The target is a DUF86 domain-containing protein from Sphingomonas, or one domain of it: MTDTEVFIGRTLARCRRVAAGAEELVPLLAGVMPFGGEDLAALNLMQRTAATAFLKRFEQLQDLIARAVRAIAGWTGVDAGSMTHRDIGDWLEKHALVSDAESWMVAVRLRNRLVHEYPIEEQEQVRRLNESWATMPLLRTITDNLGAYAEGKGLPS
The starting binder is an 80-residue minibinder: DDDDDEEFLEELEELEESEFLDEAYSIWVKAFIASWKRYLRKLRKAGNDKEARETLKIIKLFLKPSIKNYLRSVVDVRAQ

Predicted starting complex, target first:
């Protein structure tokens, strides 16, 4: 098994673990999500902690999916080192792992908002949480599709 | 906007009728869908038209692509 194949298998396993970590938070959040208030301070401490963790799981999973795609594309002989997020979305669509590249770009733009360190109004954090709540099923679906794709190619998954 | 609601509801019924749902993932996805339906219904019942429109924007931009991809994935697994 090559170093690239080991990396692919490890990265896909990490995708599944992070997705499972997000799923573990759903029982803590489902009763109050999507959140209709203007400030997350209205949530109790456990819910705020779960919300912060959910946002982190979203960021981690999006990043890991991008890494997995680049590694798998590189394994097939594509020059993956310079793949942009648009290239990743196109690759996912080409292989029927996402319905269209724009779905991926929606998740990318949301992730970019999450990691920027601009001053944040309370309402913006509520919007980010609600948008992540709506988008997480997409990332889980892509994770499952990548696993099935890798398995079908005889790759570690 | 009302047309988008009708399309979304049709997608939800298609999901519920699918016999190829991964049971664990299906339960998880249904919880997300139920939370959004409950919130939208609450806003409309209260007459919060502005917030309902903003919620529909989130549904169109984020949730519908998620559900569309889930449904396509279920169909693709069945075809294999």
């Amino acid at each position: 098994m090559t170093d690239t194949e080991v990396f692919i298998g490890r990265t896909l396993a990490r995708c599944r673990r992070v997705a499972a970590g997000a799923e573990e938070l759903v029982p803590l959040l489902a009763g109050v999500m999507p959140f209709g208030g203007e400030d997350l301070a209205a949530l109790n401490l456990m819910q705020r902690t779960a919300a912060t963790a959910f946002l982190k799981r979203f960021e981690q999973l999006q990043d890991l999916i991008a890494r997995a795609v680049r590694a798998i594309a590189g394994w097939t002989g594509v020059d993956a080192g310079s793949m942009t997020h648009r290239d990743i979305g196109d690759w996912l669509e080409k292989h029927a792992l996402v319905s269209d590249a724009e779905s991926w770009m929606v998740a990318v733009r949301l992730r970019n908002r999450l990691v920027h360190e601009y001053p944040i109004e309370e309402q913006e954090q509520v919007r980010r949480l609600n948008e992540s709540w709506a988008t997480m099923p997409l990332l889980r679906t892509i994770t499952d599709n990548l696993g099935a794709y890798a398995e079908g190619k005889g790759l570690p998954s | 906007d009302d047309d988008d609601d009708e399309e979304f509801l049709e997608e939800l019924e298609e999901l519920e009728e699918s016999e190829f749902l991964d049971e664990a993932y299906s339960i998880w996805v249904k919880a997300f869908i139920a939370s959004w339906k409950r919130y939208l219904r609450k806003l409309r019942k209260a007459g919060n038209d502005k917030e309902a429109r903003e919620t529909l924007k989130i549904i169109k931009l984020f949730l519908k692509p998620s559900i569309k991809n889930y449904l396509r994935s279920v169909v693709d697994v069945r075809a294999q």

The starting design meets the target through its helices 2 and 3. On helix 2, the binder's Trp28 and Phe32 lie against target residues such as Val26, Met136 and Pro137, while Trp36 and Tyr39 reach Pro34. On helix 3, Phe62 and Leu63 cover Ala134, Ser66 and Asn69 add hydrogen bonds, and Ser73 bonds to Asn145. The structures and binding effects described here are plausible, but all are computed and none is measured.

In the binder, Ser35 hydrogen-bonds to the target's Trp133, and Phe62 packs against Val106, Glu131 and Ala134. How is the thermodynamic favourability of binding affected by Ser35→Asp/Phe62→Trp?
Prediction: It goes down, by a large margin, and the running best stays as it is. The model finds no dependable docked arrangement, so there are no new contacts to read. A charge at 35 or extra bulk at 62 may fit poorly, but the pair can't be separated.

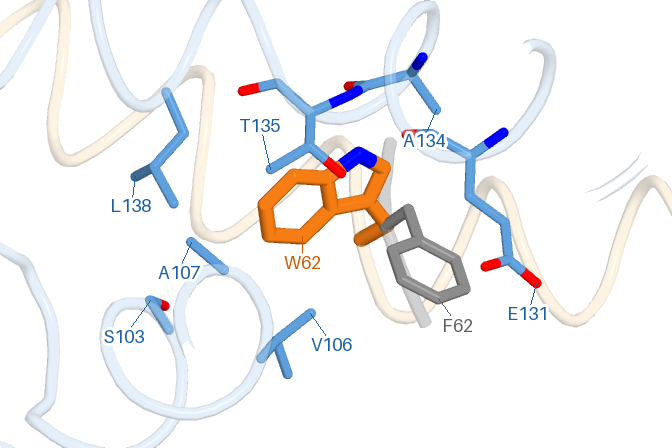
Close-up of binder Phe62→Trp, old side chain gray and new one orange, with target residues including Val106, Glu131 and Ala134 in blue. Only one of the repeated predictions is pictured each time, with dashes for its possible hydrogen bonds; a bond that most other predictions lack is treated as absent in the text.

Ser35 comes up again, now with Tyr39, which rests on the target's Pro34 and Gly36. For the Ser35→Met/Tyr39→Asp mutant, what is the direction of any change in binding?
Prediction: Sharply downward, so the running best is unchanged. Again the docked position is unresolved. Met can't replace a serine hydroxyl's hydrogen bond, and Asp lacks tyrosine's ring; either loss may contribute.

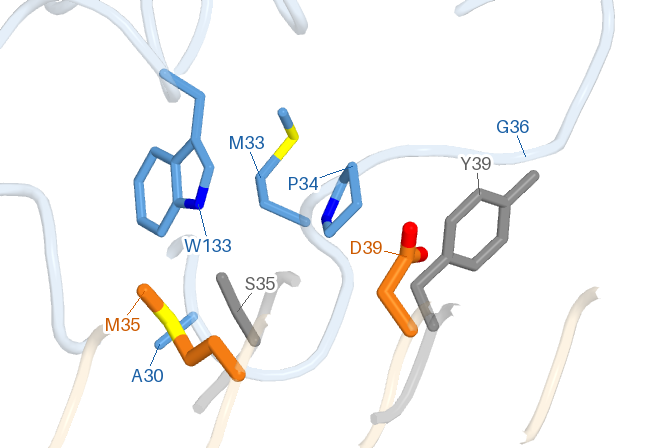
Close-up of binder Ser35→Met and Tyr39→Asp, with target residues including Met33, Pro34, Gly36 and Trp133.

Two positions at the edge come next. Binder Tyr25 has only loose contact with the target's Arg140 and Asp144, and Pro65 only grazes Ser103 and Leu138. Is the Tyr25→Trp/Pro65→Gln mutant predicted to improve on the running best?
Prediction: No, it is a large step backward, and the running best remains. The model can't place this mutant reliably. The old contacts are too slight to explain so big a drop.

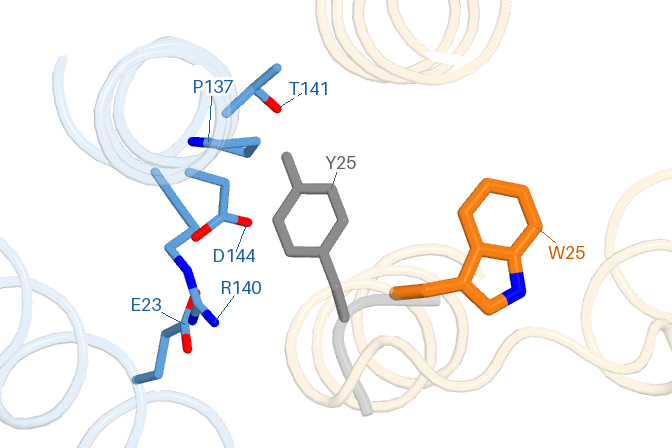
Close-up of binder Tyr25→Trp, with target residues including Pro137, Arg140 and Asp144.

Now three mild swaps: binder Ala24 and Arg41 have no lasting contact with the target, while Leu63 packs against its Ala134. Would Ala24→Ser/Arg41→Lys/Leu63→Met hurt the binder's grip?
Prediction: Yes, it would weaken binding greatly, and the running best is kept. No trustworthy docking emerges, and the contacts don't say why such conservative swaps cost so much.

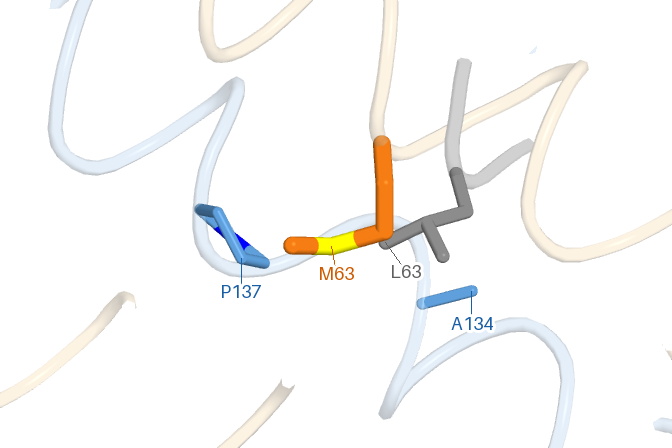
Close-up of binder Leu63→Met, with target residues Ala134 and Pro137.

The next mutant removes two aromatic anchors: Phe32, which packs against the target's Val26, Phe54, Trp133 and Pro137, and Phe62. It also changes Tyr25 and the non-contacting Arg41. Should Tyr25→Gln/Phe32→Leu/Arg41→Glu/Phe62→Pro go into the affinity-maturation round?
Prediction: No; it seems to undermine binding, though less drastically than the mutants so far. The running best stands. The pose shifts: Leu32 loses all steady contact, Pro62 keeps only Glu131, and Trp36 lets go of Pro34 and Asn130. Trp28 gains Phe54 and Pro137 but loses Arg140. The smaller side chains probably cover less of the surface.

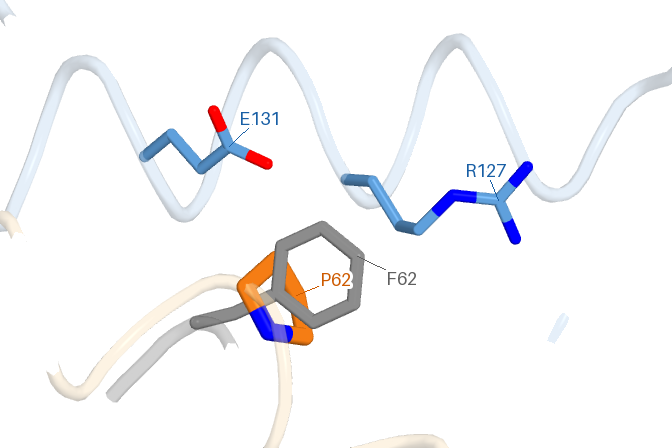
Close-up of binder Phe62→Pro, with target residues Arg127 and Glu131.

Binder Arg38 hydrogen-bonds to the backbone of the target's Ala30, and Arg72 packs against Ser99. Both change here, along with Ser35 and Phe62. Is binding preserved in the Ser35→Asp/Arg38→Leu/Phe62→Arg/Arg72→Phe mutant?
Prediction: No, it's greatly reduced, and the running best is untouched. The docking can't be resolved. Leu38 can't make arginine's side-chain hydrogen bond, one likely cost among four swaps.

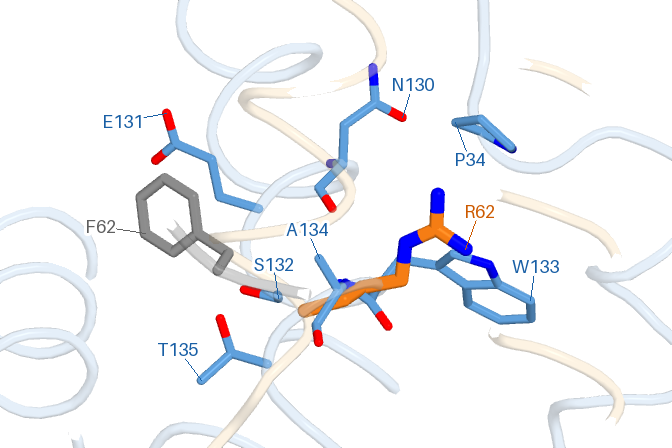
Close-up of binder Phe62→Arg, with target residues including Asn130, Glu131, Trp133 and Ala134.

Tyr25 returns, still loosely near Arg140 and Asp144, with Lys42, which has no steady contact. How does Tyr25→Asp/Lys42→Leu affect the favourability of binding?
Prediction: It goes up, and this mutant becomes the running best, carrying both swaps forward. Little visibly changes: Asp25 stays loosely near Arg140, and Leu42 still lacks a steady partner. Attraction between Asp25 and the positive Arg140 may help, but the contacts don't settle it.

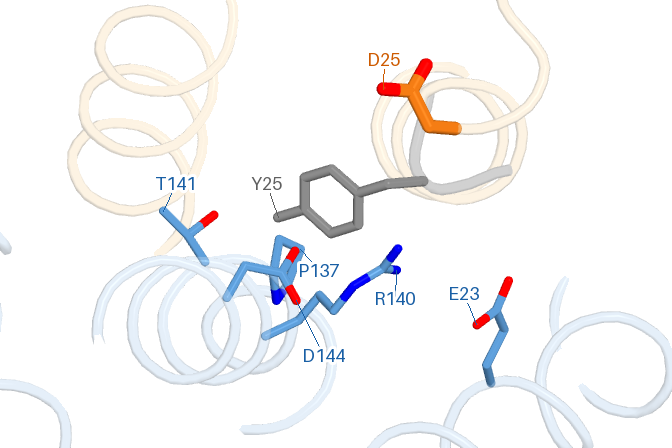
Close-up of binder Tyr25→Asp, with target residues including Arg140, Thr141 and Asp144.

In this running best, binder Phe62 packs against the target's Val106, Leu110 and Glu131. Tyr39 covers Pro34 and Gly36, and Ile58 sits loosely by Glu131 and Ala134. Which way does binding move for the Tyr39→His/Ile58→Phe/Phe62→Ala mutant?
Prediction: Far downward; the running best holds. No dependable pose appears. Alanine is much smaller than phenylalanine, so lost packing at 62 is a plausible part of the cost.

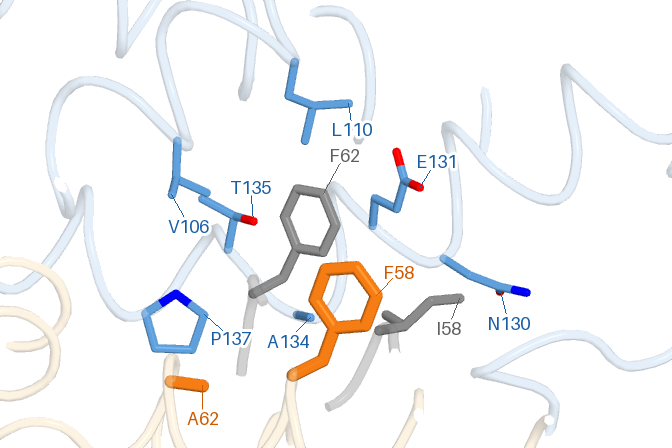
Close-up of binder Ile58→Phe and Phe62→Ala, with target residues including Val106, Leu110, Glu131 and Ala134.

Four contact positions change next. Binder Phe32 packs against Val26, Phe54, Trp133, Met136 and Pro137; Leu63 against Ala134. Tyr70 sits loosely near Thr141, and Arg72 packs on Ser99 and hydrogen-bonds to Val98's backbone. Is Phe32→Met/Leu63→Ser/Tyr70→Leu/Arg72→Lys an improvement on the running best?
Prediction: No, a large step backward, so nothing is carried forward. The model is unsure where the mutant sits. Small, polar Ser63 probably suits Ala134 less well than leucine, but four swaps share the result.

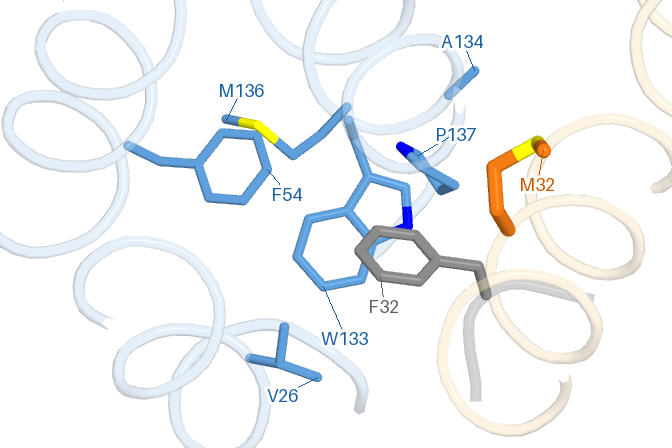
Close-up of binder Phe32→Met, with target residues including Val26, Phe54, Trp133 and Pro137.

Binder Asp22, Ala52 and Thr55 have no steady target contact, and Tyr70 only skims Thr141. Would Asp22→Glu/Ala52→Lys/Thr55→Glu/Tyr70→Phe hurt the binder's grip?
Prediction: No, it would improve it, and all four swaps join the running best. Glu55 now forms a salt bridge with the target's Arg127 and hydrogen-bonds to Gln123, while Phe70 packs against Pro137. The pose shifts, and Trp28 trades Arg140 for Phe54, Trp133 and Pro137. The new opposite-charge pair is a likely contributor, though no swap is isolated.

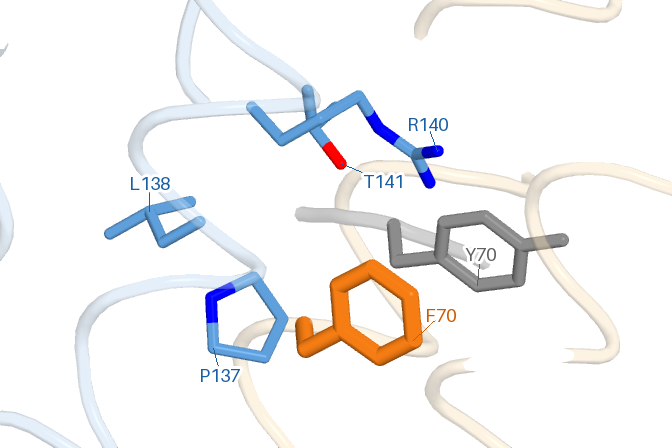
Close-up of binder Tyr70→Phe, with target residues Pro137, Leu138, Arg140 and Thr141.

The binder now pairs Asp25 with Arg140, though near the like-charged Asp144, and Glu55 with Arg127. Phe32 packs against Ala134 and Pro137, and Ser73 hydrogen-bonds to Ser99. Should Asp25→Trp/Phe32→Glu/Glu55→His/Ser73→Gln go into the affinity-maturation round?
Prediction: No; it seems to undermine binding badly, and the running best stays. Trp25 finds no steady contact, Glu32 keeps only Pro137, and Gln73 sits loosely near Thr141 and Asn145. His55 packs on Arg127 and hydrogen-bonds to Asn130. Losing both salt bridges probably matters.

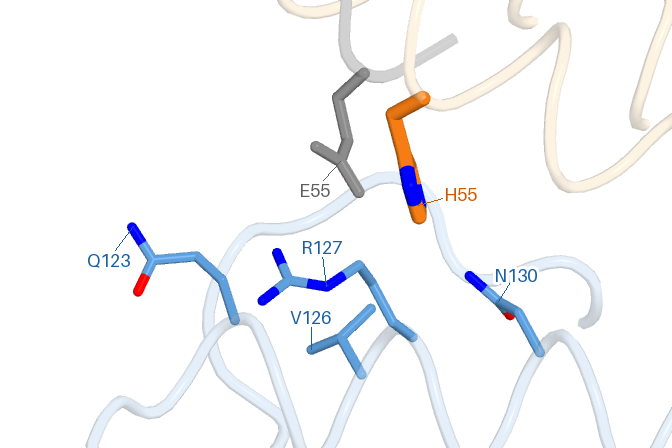
Close-up of binder Glu55→His, with target residues Gln123, Val126, Arg127 and Asn130.

Binder Glu55 still holds Arg127 and Gln123, Phe62 packs against Val106, Glu131 and Ala134, and Phe70 against Pro137. Is binding preserved in the Glu55→Gly/Phe62→Tyr/Phe70→Leu mutant?
Prediction: No, it's greatly reduced; the running best remains. Gly55 touches nothing steadily. Tyr62 keeps Val106 and Glu131 and gains Leu110 plus a hydrogen bond to Arg113, while Leu70 keeps Pro137. The pose shifts too. Glycine has no side chain to pair with Arg127, a probable loss that Tyr62's gains don't offset.

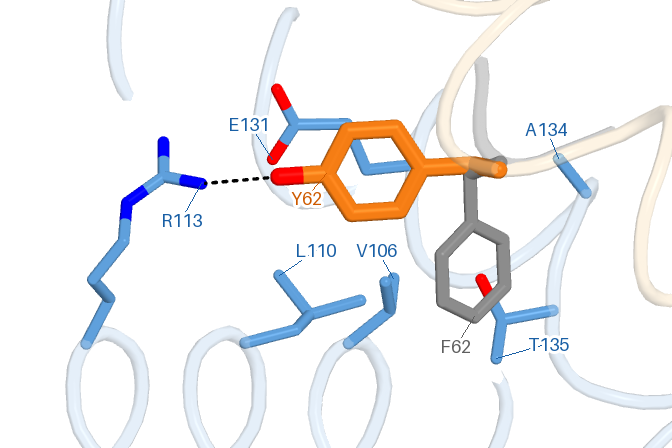
Close-up of binder Phe62→Tyr, with target residues including Val106, Leu110, Arg113 and Glu131.

Binder Ala24 hydrogen-bonds to Arg140 through its own backbone, Phe32 packs against Ala134 and Pro137, and Ile59 against Pro34. How does Ala24→Ser/Phe32→Met/Ile59→Phe affect the favourability of binding?
Prediction: It goes up, and all three swaps enter the running best. Phe59 now reaches Pro34, Asn130, Trp133 and Ala134; Ser24 hydrogen-bonds to Glu23 and Arg140; Met32 keeps only Pro137. In the shifted pose, Ile27 packs against Glu23 and Val26. Phe59's larger ring plausibly helps by covering more surface.

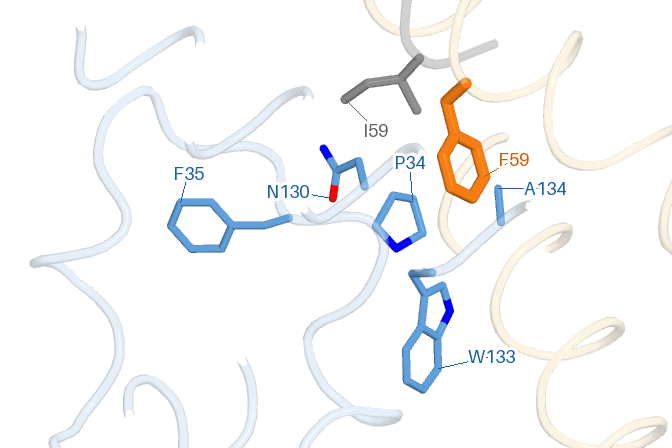
Close-up of binder Ile59→Phe, with target residues including Pro34, Asn130, Trp133 and Ala134.

Binder Arg38 now packs along the target's Val32, Met33 and Pro34 and hydrogen-bonds to Pro34's backbone. It changes with Ser24, Ser35, which bonds to Trp133, and Phe62, which packs against Val106, Leu110 and Glu131. What is the direction of change for the Ser24→Asp/Ser35→Gly/Arg38→Asn/Phe62→Val mutant?
Prediction: Strongly downward, leaving the running best in place. The docking is left uncertain. Asn38, Gly35 and Val62 are all smaller than what they replace, so lost reach and coverage are likely.

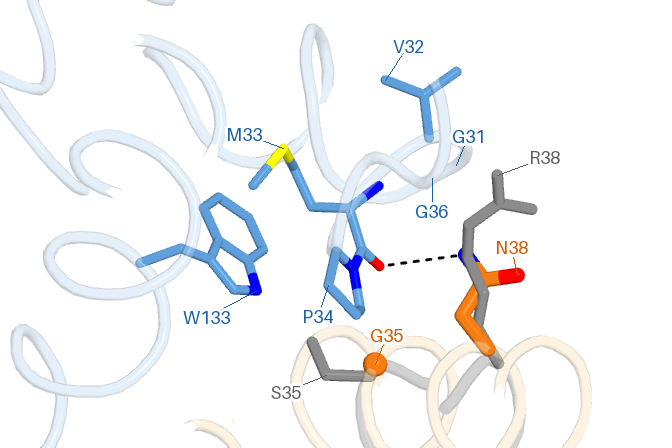
Close-up of binder Ser35→Gly and Arg38→Asn, with target residues including Val32, Met33, Pro34 and Trp133.

Binder Ser66 hydrogen-bonds to the backbones of Ala134 and Leu138. Asp25 pairs with Arg140, Leu42 packs against Pro34 and Gly36, and Phe59 keeps its four partners. Is Asp25→Trp/Leu42→Phe/Phe59→Leu/Ser66→Ile an improvement on the running best?
Prediction: No, a large step backward, and the running best is kept. Trp25 packs on Arg140, Thr141 and Asp144, and Phe42 adds Phe35. But Leu59 loses Trp133 and Ala134, Ile66 packs only on Ala134 and Thr135, and Ser24 drops both hydrogen bonds. Isoleucine's side chain can't hydrogen-bond, which may be part of the cost.

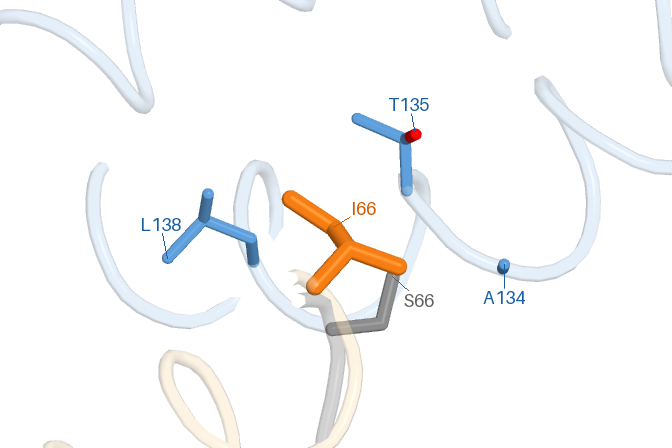
Close-up of binder Ser66→Ile, with target residues Ala134, Thr135 and Leu138.

Next, binder Ile27, against Glu23 and Val26, changes with Ser35, Arg38 and Glu55, which holds its salt bridge to Arg127. Would Ile27→Trp/Ser35→Val/Arg38→Met/Glu55→Gln hurt the binder's grip?
Prediction: Yes, it would weaken binding severely; the running best is unchanged. No reliable pose results. Neutral Gln55 can't form a salt bridge with Arg127, one plausible loss among several.

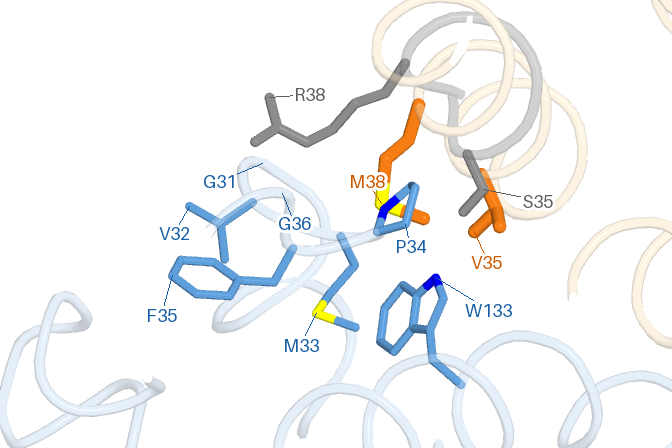
Close-up of binder Ser35→Val and Arg38→Met, with target residues including Val32, Met33, Pro34 and Trp133.

Binder Trp28 spans the target's Ala22, Glu23, Val26, Met136, Pro137 and Arg140, with a hydrogen bond to Glu23. It changes along with Met32 on Pro137, Arg38 and Glu55. Should Trp28→Asp/Met32→Trp/Arg38→Trp/Glu55→Asp go into the affinity-maturation round?
Prediction: No; it seems to undermine binding heavily, and the running best stands. The model can't fix a docked position. Small, charged Asp28 can't cover what tryptophan covers, and it would add negative charge near Glu23.

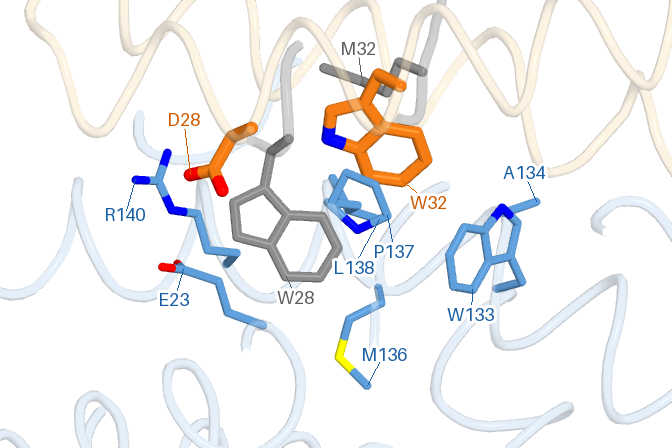
Close-up of binder Trp28→Asp and Met32→Trp, with target residues including Glu23, Met136, Pro137 and Arg140.

The binder's own Glu23 has no steady contact; Arg38 and Glu55 keep the roles just described. Is binding preserved in the Glu23→Lys/Arg38→Lys/Glu55→Tyr mutant?
Prediction: No, it's greatly reduced, so the running best is retained. Lys23 still touches nothing steadily. Lys38 keeps Met33 and Pro34 but loses Val32 and the backbone hydrogen bond, and Tyr55 only brushes Gly36. Ser24 and Asp25 also lose their polar links. Giving up the Glu55–Arg127 charge pair probably hurts.

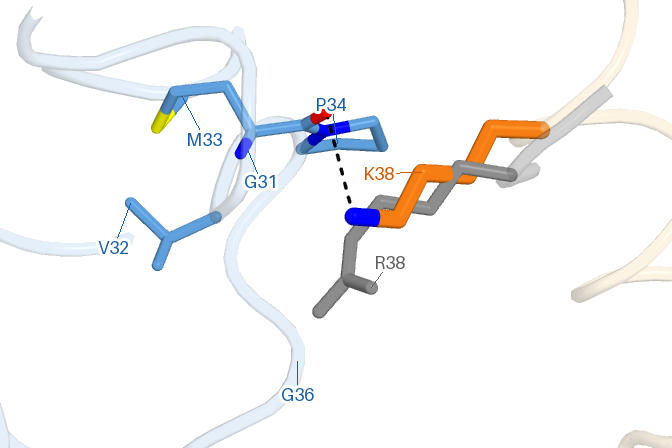
Close-up of binder Arg38→Lys, with target residues Gly31, Val32, Met33, Pro34 and Gly36.

The best design overall is the mutant that brought in Ser24, Met32 and Phe59 on top of the earlier gains, and it is predicted to bind far better than the start: DDDDDEEFLEELEELEESEFLEESDSIWVKAMIASWKRYLRLLRKAGNDKEKREELKIFKLFLKPSIKNFLRSVVDVRAQ

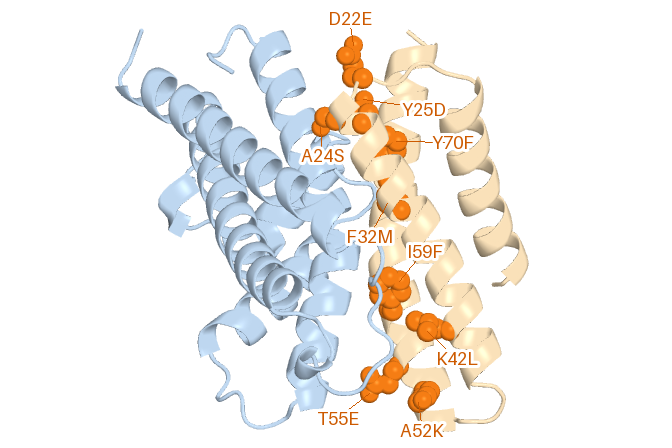
The whole final complex, target pale blue and binder pale orange, with side chains changed from the start shown as orange spheres.

What does this target want from a binder? The predictions favor a broad greasy face edged with well-placed polar groups. Trp28, Phe59, Phe62 and Leu63 supply much of that face, against Val26, Pro34, Val106, Ala134 and Pro137. Every replacement tried at 62 sits in a losing mutant, whether larger, smaller, charged or merely tyrosine, so phenylalanine looks worth keeping. Position 32 accepts Phe or Met in the improving designs, while Leu, Glu and Trp appear only in losing ones.

Around that face, the predictions favor acids facing the target's arginines: Asp25 toward Arg140 and Glu55 toward Arg127. Trp at 25 and His, Gly, Gln, Asp or Tyr at 55 all belong to losing mutants. They also favor Arg38 along Val32 to Pro34, and small, hydrogen-bonding serines at 35 and 66. Asn69, which bonds to Ser99, is never varied, so its importance is untested.

What to avoid, then, is trimming the aromatics, stripping the acids, or replacing Ser35, Ser66 or Arg38. Some doubt remains, because every mutant combines swaps and no position is tested alone.